The target is a hydrogenase maturation protease from Fundidesulfovibrio.

Target sequence: MDWSRMFKAPVVVFGCGNTLFGDDGLAPRAVAELAAEHEGRERDVAFVDAGTSVRSLLADLLLLGQAPGRLVVVDVVRDSGLEPGALSELRLGPPEPDLPERAMSLHQAPTPFLLRAMRDRLRCEVRVLSVQAARIPELMEEGLSPQALAALPALKEAIVSLCRTPSERSTQ

Starting binder sequence: MKIKISKKEWDILNDGMDDMTPNEVLKSKDPEELGKFLAFAAGFLKEKGMSSKRIEELLSDFYKLWKKKNK

Predicted complex (target, then binder):
């Protein structure tokens, strides 16, 4: 993982999921394609295939006190109640103090806790985009479903749109 | 060859491997990293109550997958 490149950009995108298990690979696939499409260009966005390492990456950032100005987290869900490929932006909610008082390692903390900590302790603008899976198999089976493949262009466009949205710290 | 590792089993390894996840090990071409991962994973899965037979099958499948991905 290239730490220095990942956090020099004002906006960082994490594609989260496991490409070895069907549609759970949709977000990493979208982010990898965006990274390739922007390779060799000067850009304000770093596209990172965070894969299954998102908790570890967030915990390390919190321990180091480092964050981009904006972190866009792209996650695959299976039980949103929406059609496969459907997009929604998830809200982190307000700070929840009843979670942080445990004497647990940051590397064992749930991802929503770590994302709230990035926002609240490191003043990172955190945006979470979810995409509904059609199929996540129980046993290892690589490959996106036809529905996930069909959703890929819209997902990539939604990611780019979130990267281009003006910062809340910028007036308008 | 069909790899018979479930997502549940994969997630157990991912949660327990603070330094290097199984997905990151698959991307690494360094056999020393593979060896360290296999040794740690064996002990960790035993601590989690997995049978010695299943541990051998899982790690054998992981090794086969690693060889396939790094050729």
């Amino acid at each position: 993982m290239d730490w220095s490149r990942m956090f020099k950009a004002p906006v960082v995108v994490f594609g989260c999921g496991n490409t070895l298990f069907g549609d759970d690979g949709l977000a990493p696939r979208a982010v990898a394609e965006l990274a390739a499409e922007h390779e060799g260009r000067e850009r304000d966005v770093a596209f990172v295939d965070a894969g299954t390492s998102v908790r570890s990456l967030l915990a390390d950032l919190l321990l180091l006190g480092q964050a981009p100005g904006r972190l866009v987290v792209v996650d695959v869900v299976r039980d949103s109640g929406l059609e496969p490929g459907a997009l929604s932006e998830l809200r982190l909610g307000p700070p929840e103090p009843d979670l942080p008082e445990r004497a647990m390692s940051l590397h064992q903390a749930p991802t929503p806790f770590l994302l709230r900590a990035m926002r609240d302790r490191l003043r990172c603008e955190v945006r979470v985009l979810s995409v509904q899976a059609a199929r996540i198999p129980e046993l290892m089976e690589e490959g996106l479903s036809p529905q996930a493949l069909a959703a890929l262009p819209a997902l990539k466009e939604a990611i780019v749109s979130l990267c281009r949205t003006p910062s809340e710290r910028s007036t308008q | 060859m069909k790899i018979k590792i479930s997502k549940k089993e994969w997630d157990i390894l991912n949660d327990g491997m603070d330094d290097m996840t199984p997905n990151e090990v698959l991307k690494s071409k360094d056999p020393e990293e593979l060896g360290k991962f296999l040794a740690f994973a064996a002990g960790f899965l035993k601590e989690k109550g997995m049978s010695s037979k299943r541990i051998e099958e899982l790690l054998s499948d992981f090794y086969k997958l690693w060889k396939k991905k790094n050729k």

All structures and binding outcomes here are model predictions, and experiments might show something different.

## Trial 1: position 24

The first edit changes glutamate 24 to lysine in the binder's second helix, where Glu24 only grazes the target's Ser53. The variant is predicted to bind better than the starting design and becomes the reference, the best design so far, on which the next edit is made. Lys24 grazes the same serine, so the contacts do not explain the gain.

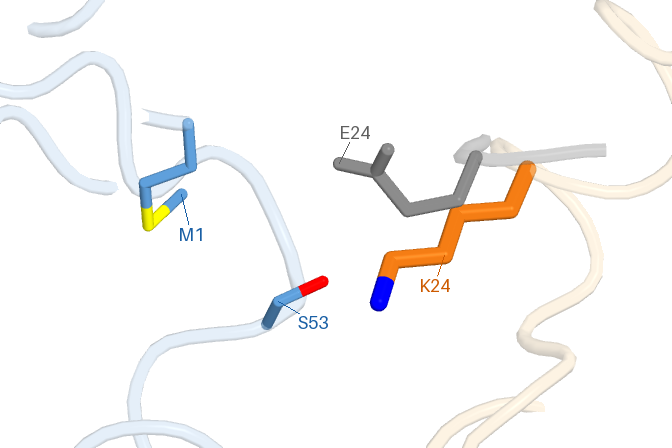
Glutamate 24 to lysine near the target's Ser53 and Met1, with the old side chain in gray, the new one in orange and target residues in blue. Dashes in these pictures mark polar contacts in a single prediction; the text counts only contacts that most of the models share.

## Trial 2: position 7

In the binder's first helix, lysine 7 changes to arginine. Lys7 lies against the target's Phe21, Asp24 and Ile136, forms a salt bridge with that aspartate, and makes a backbone hydrogen bond with Glu138.

Predicted binding is worse, and Lys7 stays. Arginine keeps the salt bridge and most other contacts but no longer fits closely against Asp24. Its broad, flat tip may suit this site less well than lysine's compact amine.

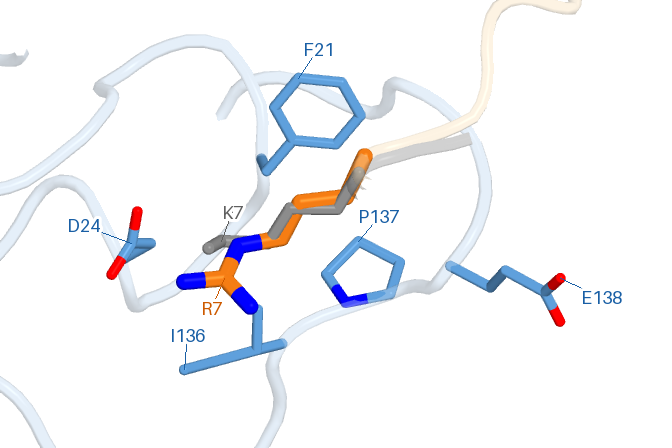
Lysine 7 to arginine among the target's Phe21, Asp24, Ile136, Pro137 and Glu138.

## Trial 3: positions 3, 19 and 65

This trial combines isoleucine 3 to valine, aspartate 19 to tyrosine and leucine 65 to phenylalanine. The binder's Ile3, in the opening loop, and Leu65, in the fourth helix, both rest on the target's Met140. Its Asp19 has no lasting target contact.

The variant is predicted to bind much worse and is dropped. Val3 and Phe65 still meet Met140, and Phe65 also reaches the target's Leu20, but the binder's Asn14 and Asn23 lose hydrogen bonds to the target's Thr52. The larger ring may shift the binder, though no single edit can be blamed.

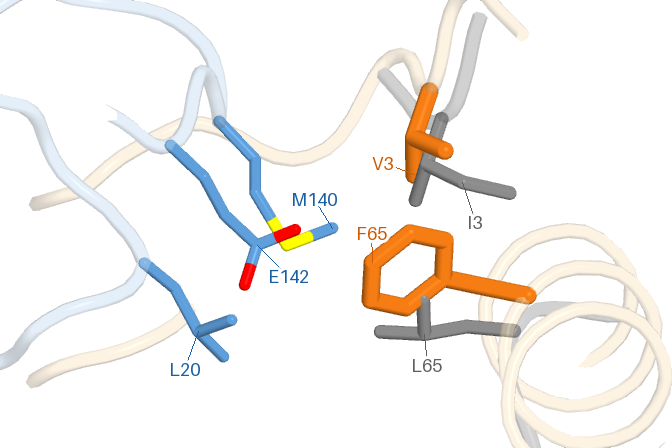
Leucine 65 to phenylalanine and isoleucine 3 to valine, with the target's Leu20, Met140 and Glu142.

## Trial 4: position 6

Serine 6 changes to phenylalanine in the binder's opening loop. The small serine only brushes the target's Phe21, Glu138 and Leu139.

This design is predicted to bind better, and it becomes the reference. Phe6 settles against Glu138 and Leu139. The ring probably helps by covering the leucine and the nonpolar stem of the glutamate, surface that serine leaves largely exposed.

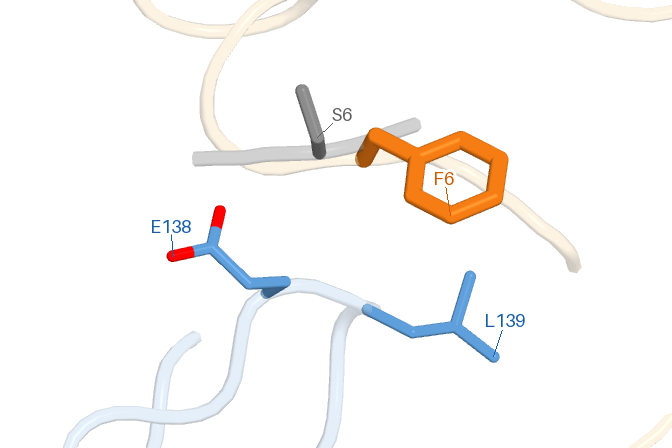
Serine 6 to phenylalanine beside the target's Glu138 and Leu139.

## Trial 5: position 26

In the binder's second helix, leucine 26 changes to tyrosine. Leu26 makes light contact with the target's Leu20.

Predicted binding is about the same, so the reference keeps leucine. Tyr26 lies more fully against Leu20, but the binder's Asn14 loses its hydrogen bonds to the target's Thr52. The gain and loss may cancel.

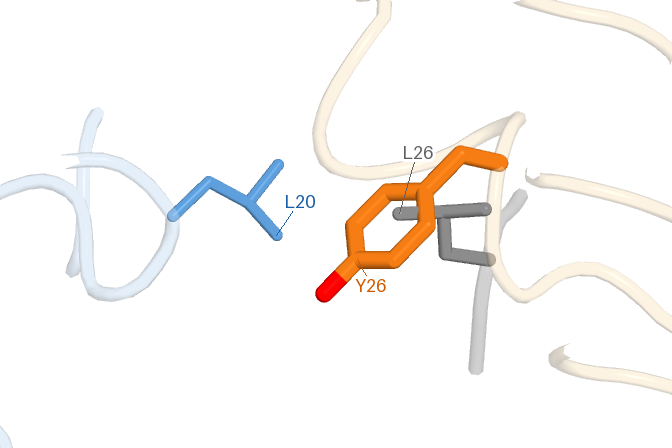
Leucine 26 to tyrosine next to the target's Leu20.

## Trial 6: positions 6, 10 and 23

The edits are phenylalanine 6 to glycine, tryptophan 10 to tyrosine and asparagine 23 to aspartate. Phe6 covers the target's Glu138 and Leu139, Trp10 sits against its Leu20 and Phe21, and Asn23 hydrogen bonds to its Asn18 and Thr52.

The combination is predicted to bind far worse and is discarded. It cannot be placed reliably on the target, so its contacts are unknown. Removing one ring, shrinking another and replacing a hydrogen bond donor with a negative charge could each contribute.

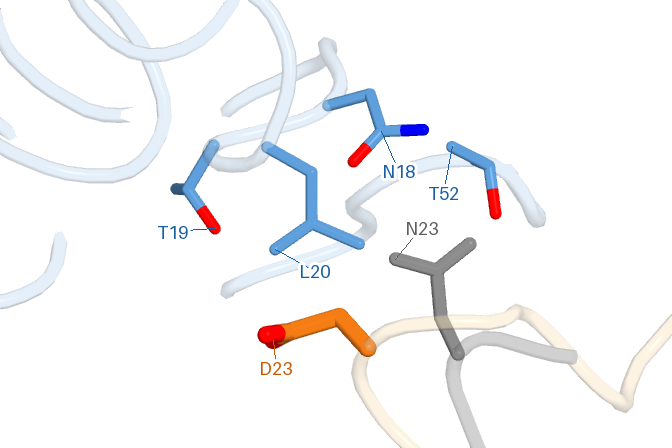
Asparagine 23 to aspartate near the target's Asn18, Thr19, Leu20 and Thr52, with the variant laid onto the earlier design's pose.

## Trial 7: position 4

Lysine 4, which skims the target's Leu139 from the binder's opening loop, changes to tyrosine. The variant is predicted to bind about as well as the reference and is not kept. Tyr4 does rest on Leu139, but with the binder's Phe6 already there, a second ring may have little to add.

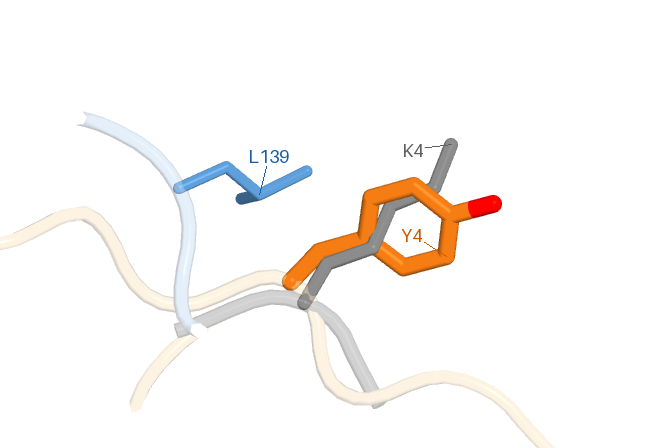
Lysine 4 to tyrosine beside the target's Leu139.

## Trial 8: position 18

Aspartate 18 changes to asparagine in the loop after the binder's first helix. Asp18 lightly touches the target's Ser56 and His107.

There is no clear change in predicted binding, and aspartate stays. The asparagine retains only a faint contact with His107, and the result suggests that little depends on a negative charge here.

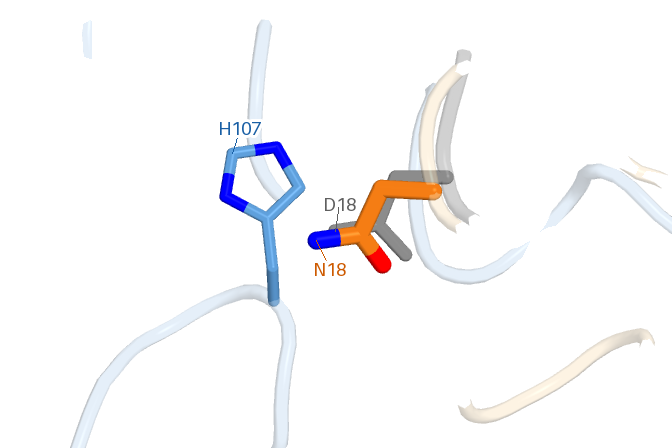
Aspartate 18 to asparagine near the target's His107.

## Trial 9: positions 14, 17 and 24

This trial makes the edits asparagine 14 to valine, methionine 17 to leucine and lysine 24 to aspartate. Asn14, in the binder's first helix, hydrogen bonds to the target's Thr52, including its backbone. The binder's Met17 and Lys24 have no persistent target contact in the reference.

The variant is predicted to bind better, and all three edits enter the reference. Val14 presses against Thr52, Leu17 stays clear of the target, and the binder's new Asp24 grazes the target's Ser53. The binder's Asp15 loses its salt bridge to the target's Arg55.

Threonine has a methyl group as well as a hydroxyl, so a nonpolar neighbor may suit it, but valine's contribution is not isolated. Position 24 has now appeared in improved designs with either charge, which argues against a simple charge preference.

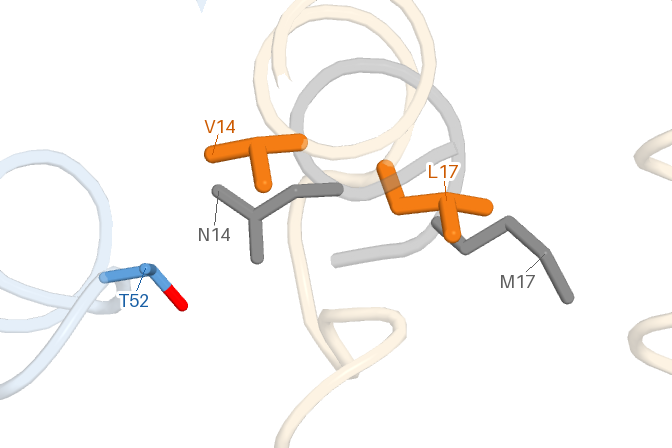
Asparagine 14 to valine and methionine 17 to leucine, with the target's Thr52.

## Trial 10: positions 39, 41 and 56

The binder's third helix takes alanine 39 to glycine and alanine 41 to glycine, and its fourth takes glutamate 56 to lysine. None of these residues is in regular contact with the target.

Predicted binding holds about level, and the edits are set aside. The new residues also stay off the interface. Elsewhere, the binder's Asp15 regains its salt bridge with the target's Arg55 while its Asp18 loses contact with the target's His107, with no evident net effect.

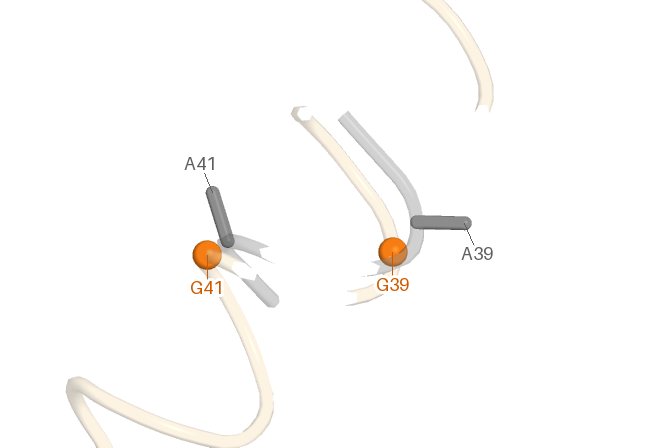
Alanine 39 to glycine and alanine 41 to glycine, with no target residue close enough to draw.

## Trial 11: position 7

Lysine 7 changes to leucine. In the reference, the lysine runs along the target's Phe21 and Ile136 and pairs with the target's Asp24.

The leucine variant is predicted to bind much worse and is rejected. No dependable bound arrangement emerges. Leucine is nonpolar like the stem of lysine, but it is shorter, branched and uncharged, so the missing salt bridge is a likely cause.

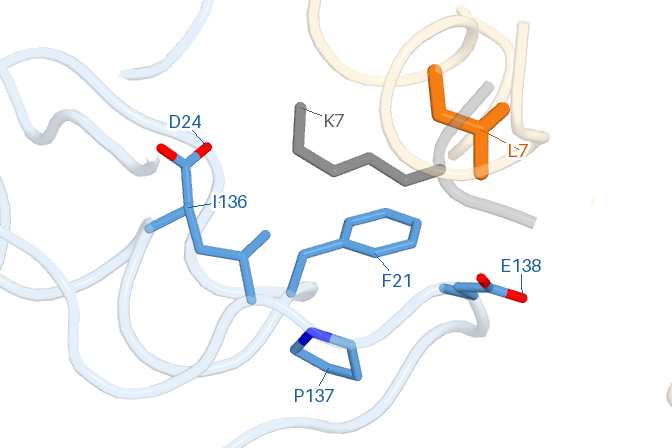
Lysine 7 to leucine, with the target's Phe21, Asp24, Ile136, Pro137 and Glu138.

## Trial 12: position 7

The edit is now lysine 7 to glutamate, replacing the same partner of the target's Phe21, Asp24, Ile136 and Glu138.

Predicted binding is far worse, and Lys7 remains. The binder adopts a different pose, with Glu7 out of stable contact. In the original pose, its negative charge would probably be repelled by the target's Asp24. Together, the substitutions suggest that this site needs both a positive charge and a slender shape.

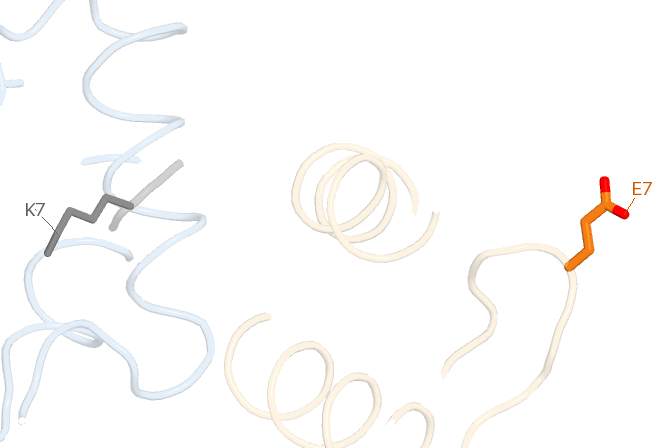
Lysine 7 to glutamate, with the old binder laid onto the new pose and no target residue close enough to draw.

## Trial 13: positions 5, 6 and 65

The edits are isoleucine 5 to phenylalanine, phenylalanine 6 to leucine and leucine 65 to histidine. Ile5 and Leu65 both touch the target's Met140, to which Ile5 also makes a backbone hydrogen bond. Phe6 lies over the target's Glu138 and Leu139.

This design is predicted to bind much worse and is not carried forward. Its position on the target is too uncertain to read contacts from. Extra bulk and a polar ring around Met140, or less cover over Leu139, could disturb the fit, but these effects cannot be separated.

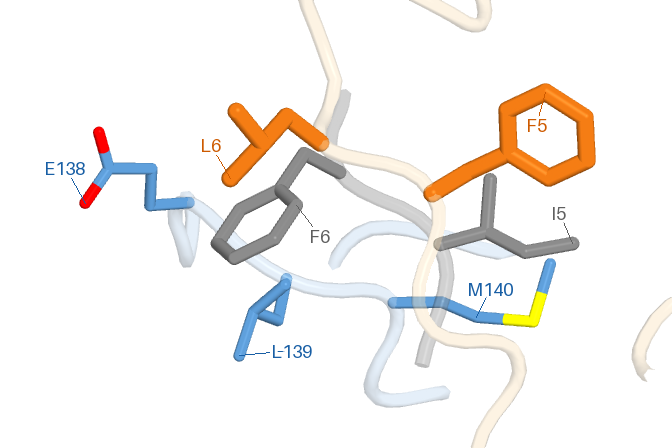
Isoleucine 5 to phenylalanine and phenylalanine 6 to leucine, with the target's Glu138, Leu139 and Met140.

## Trial 14: position 39

Alanine 39 to glycine is now tried alone, at a site in the binder's third helix away from the interface. Predicted binding is essentially unchanged, and alanine stays. Gly39 makes no target contact either. Glycine tends to destabilize helices, but no such cost shows here.

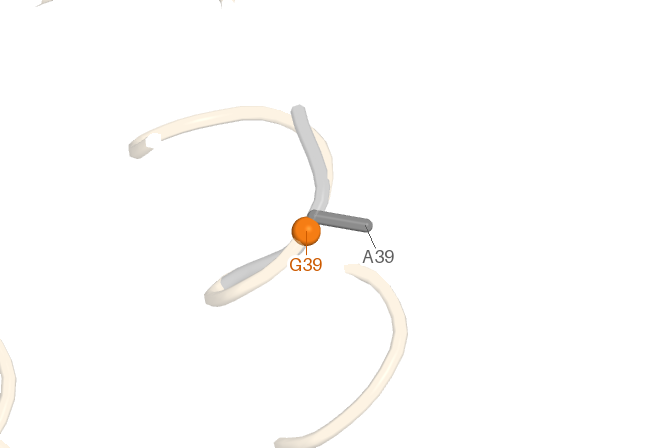
Alanine 39 to glycine, with no target residue near enough to show.

## Trial 15: position 23

Asparagine 23 changes to lysine in the binder's second helix. Asn23 nestles against the target's Thr52 and hydrogen bonds to both Thr52 and Asn18.

The variant is predicted to bind far worse, so the reference keeps asparagine. Lys23 forms a salt bridge with the target's Asp49, but the original hydrogen bonds disappear, as does the contact between the binder's Asp18 and the target's His107. A new charge pair apparently cannot replace a short, well-fitted amide.

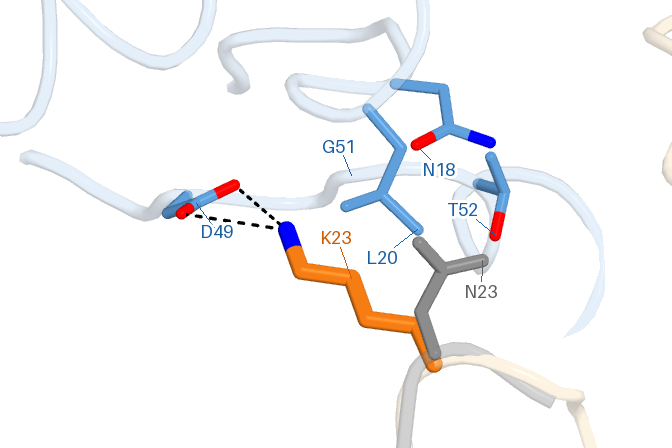
Asparagine 23 to lysine among the target's Asn18, Leu20, Asp49, Gly51 and Thr52.

## Trial 16: position 12

Isoleucine 12, which lies in the binder's first helix without engaging the target, changes to leucine. The design is predicted to bind about equally well and is not adopted. Leu12 also stays off the target. The salt bridge from the binder's Asp15 to the target's Arg55 reappears, again without a clear benefit.

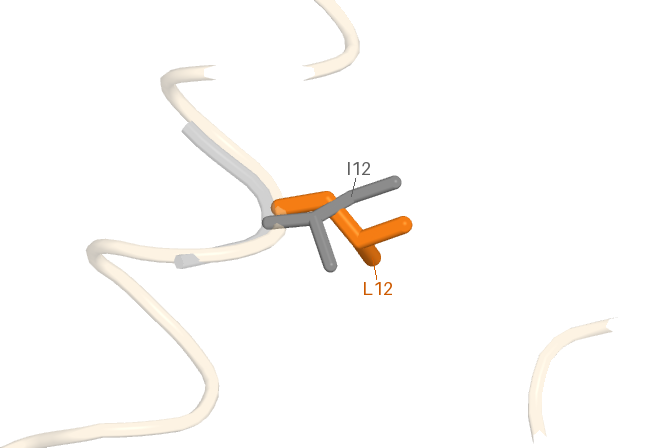
Isoleucine 12 to leucine, with no target residue close enough to draw.

## Trial 17: position 56

Glutamate 56 to lysine is tried by itself, at a site in the binder's fourth helix with no lasting target contact. Predicted binding hardly moves, and glutamate is retained. Lys56 remains off the interface, and the contacts elsewhere shift as in trial 10. The charge at this position seems to matter little.

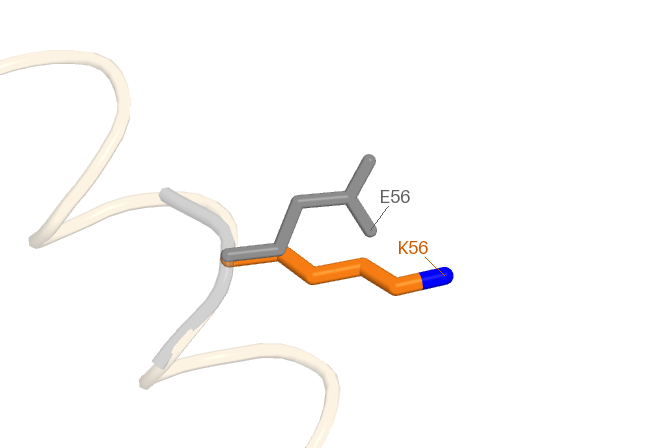
Glutamate 56 to lysine, with no target residue near enough to show.

## Trial 18: position 26

Leucine 26, the binder residue lightly touching the target's Leu20, changes to lysine. The result is predicted to bind much worse, and Leu26 stays.

Lys26 brushes the target's Asn18, Thr19 and Leu20. The binder's Asn23 loses its hydrogen bond to Asn18, its Trp10 loses contact with the target's Met140, and its Lys7 comes near the like-charged Arg78 of the target. Since tyrosine is tolerated here, a charge beside nonpolar Leu20 is a likelier problem than size.

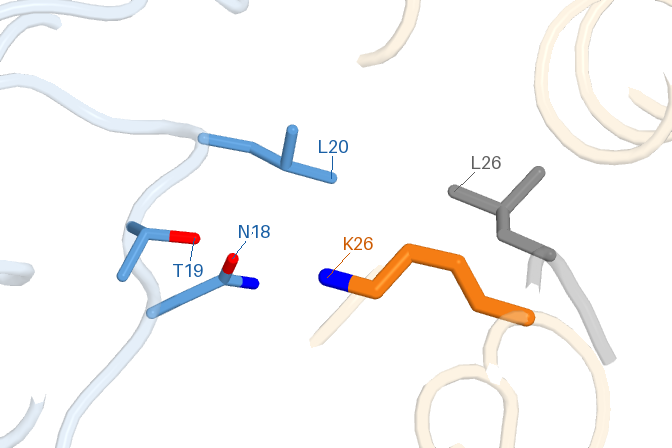
Leucine 26 to lysine near the target's Asn18, Thr19 and Leu20.

## What the target wants

The best design is the reference from trial 9, which is predicted to bind far better than the starting design. It carries serine 6 to phenylalanine, asparagine 14 to valine, methionine 17 to leucine and, by way of lysine, glutamate 24 to aspartate.

Final binder sequence: MKIKIFKKEWDILVDGLDDMTPNDVLKSKDPEELGKFLAFAAGFLKEKGMSSKRIEELLSDFYKLWKKKNK

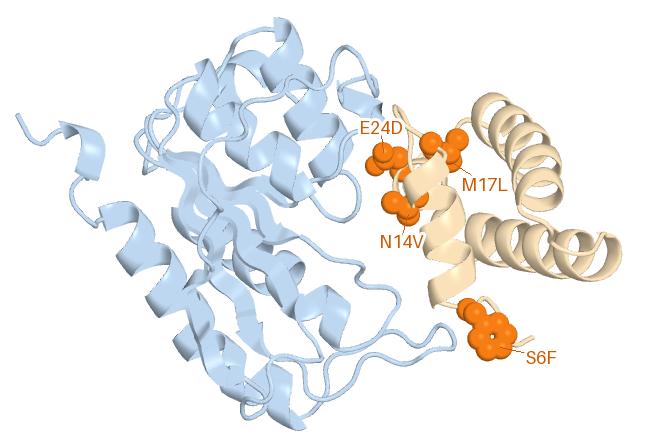
The final complex, with the target in pale blue, the binder in pale orange and the side chains that differ from the start as orange spheres.

The predictions favor lysine at binder position 7, lying along the target's Phe21 and Ile136 and pairing with its Asp24. They also favor asparagine at position 23, whose neutral amide hydrogen bonds to the target's Asn18 and Thr52. An aromatic ring at position 6, over the target's Glu138 and Leu139, gives the most readily explained gain.

Around these, the favored design covers the target's Leu20, Phe21 and Met140 with Trp10, surrounds Met140 with Ile3, Ile5 and Leu65, and sets Val14 against the target's Thr52. These binder positions are only edited in combination, so their individual needs are less certain. Further polar contacts join the binder's Asp15 and Asp18 to the target's Arg55, its Thr21 to Thr52, and its Lys69 to Glu142.

The predictions argue against arginine, leucine or glutamate at position 7, lysine at 23 or 26, and reshaping several residues around the target's Met140 at once. The edits tried at positions 4, 12, 18, 39, 41 and 56 make little difference to predicted binding.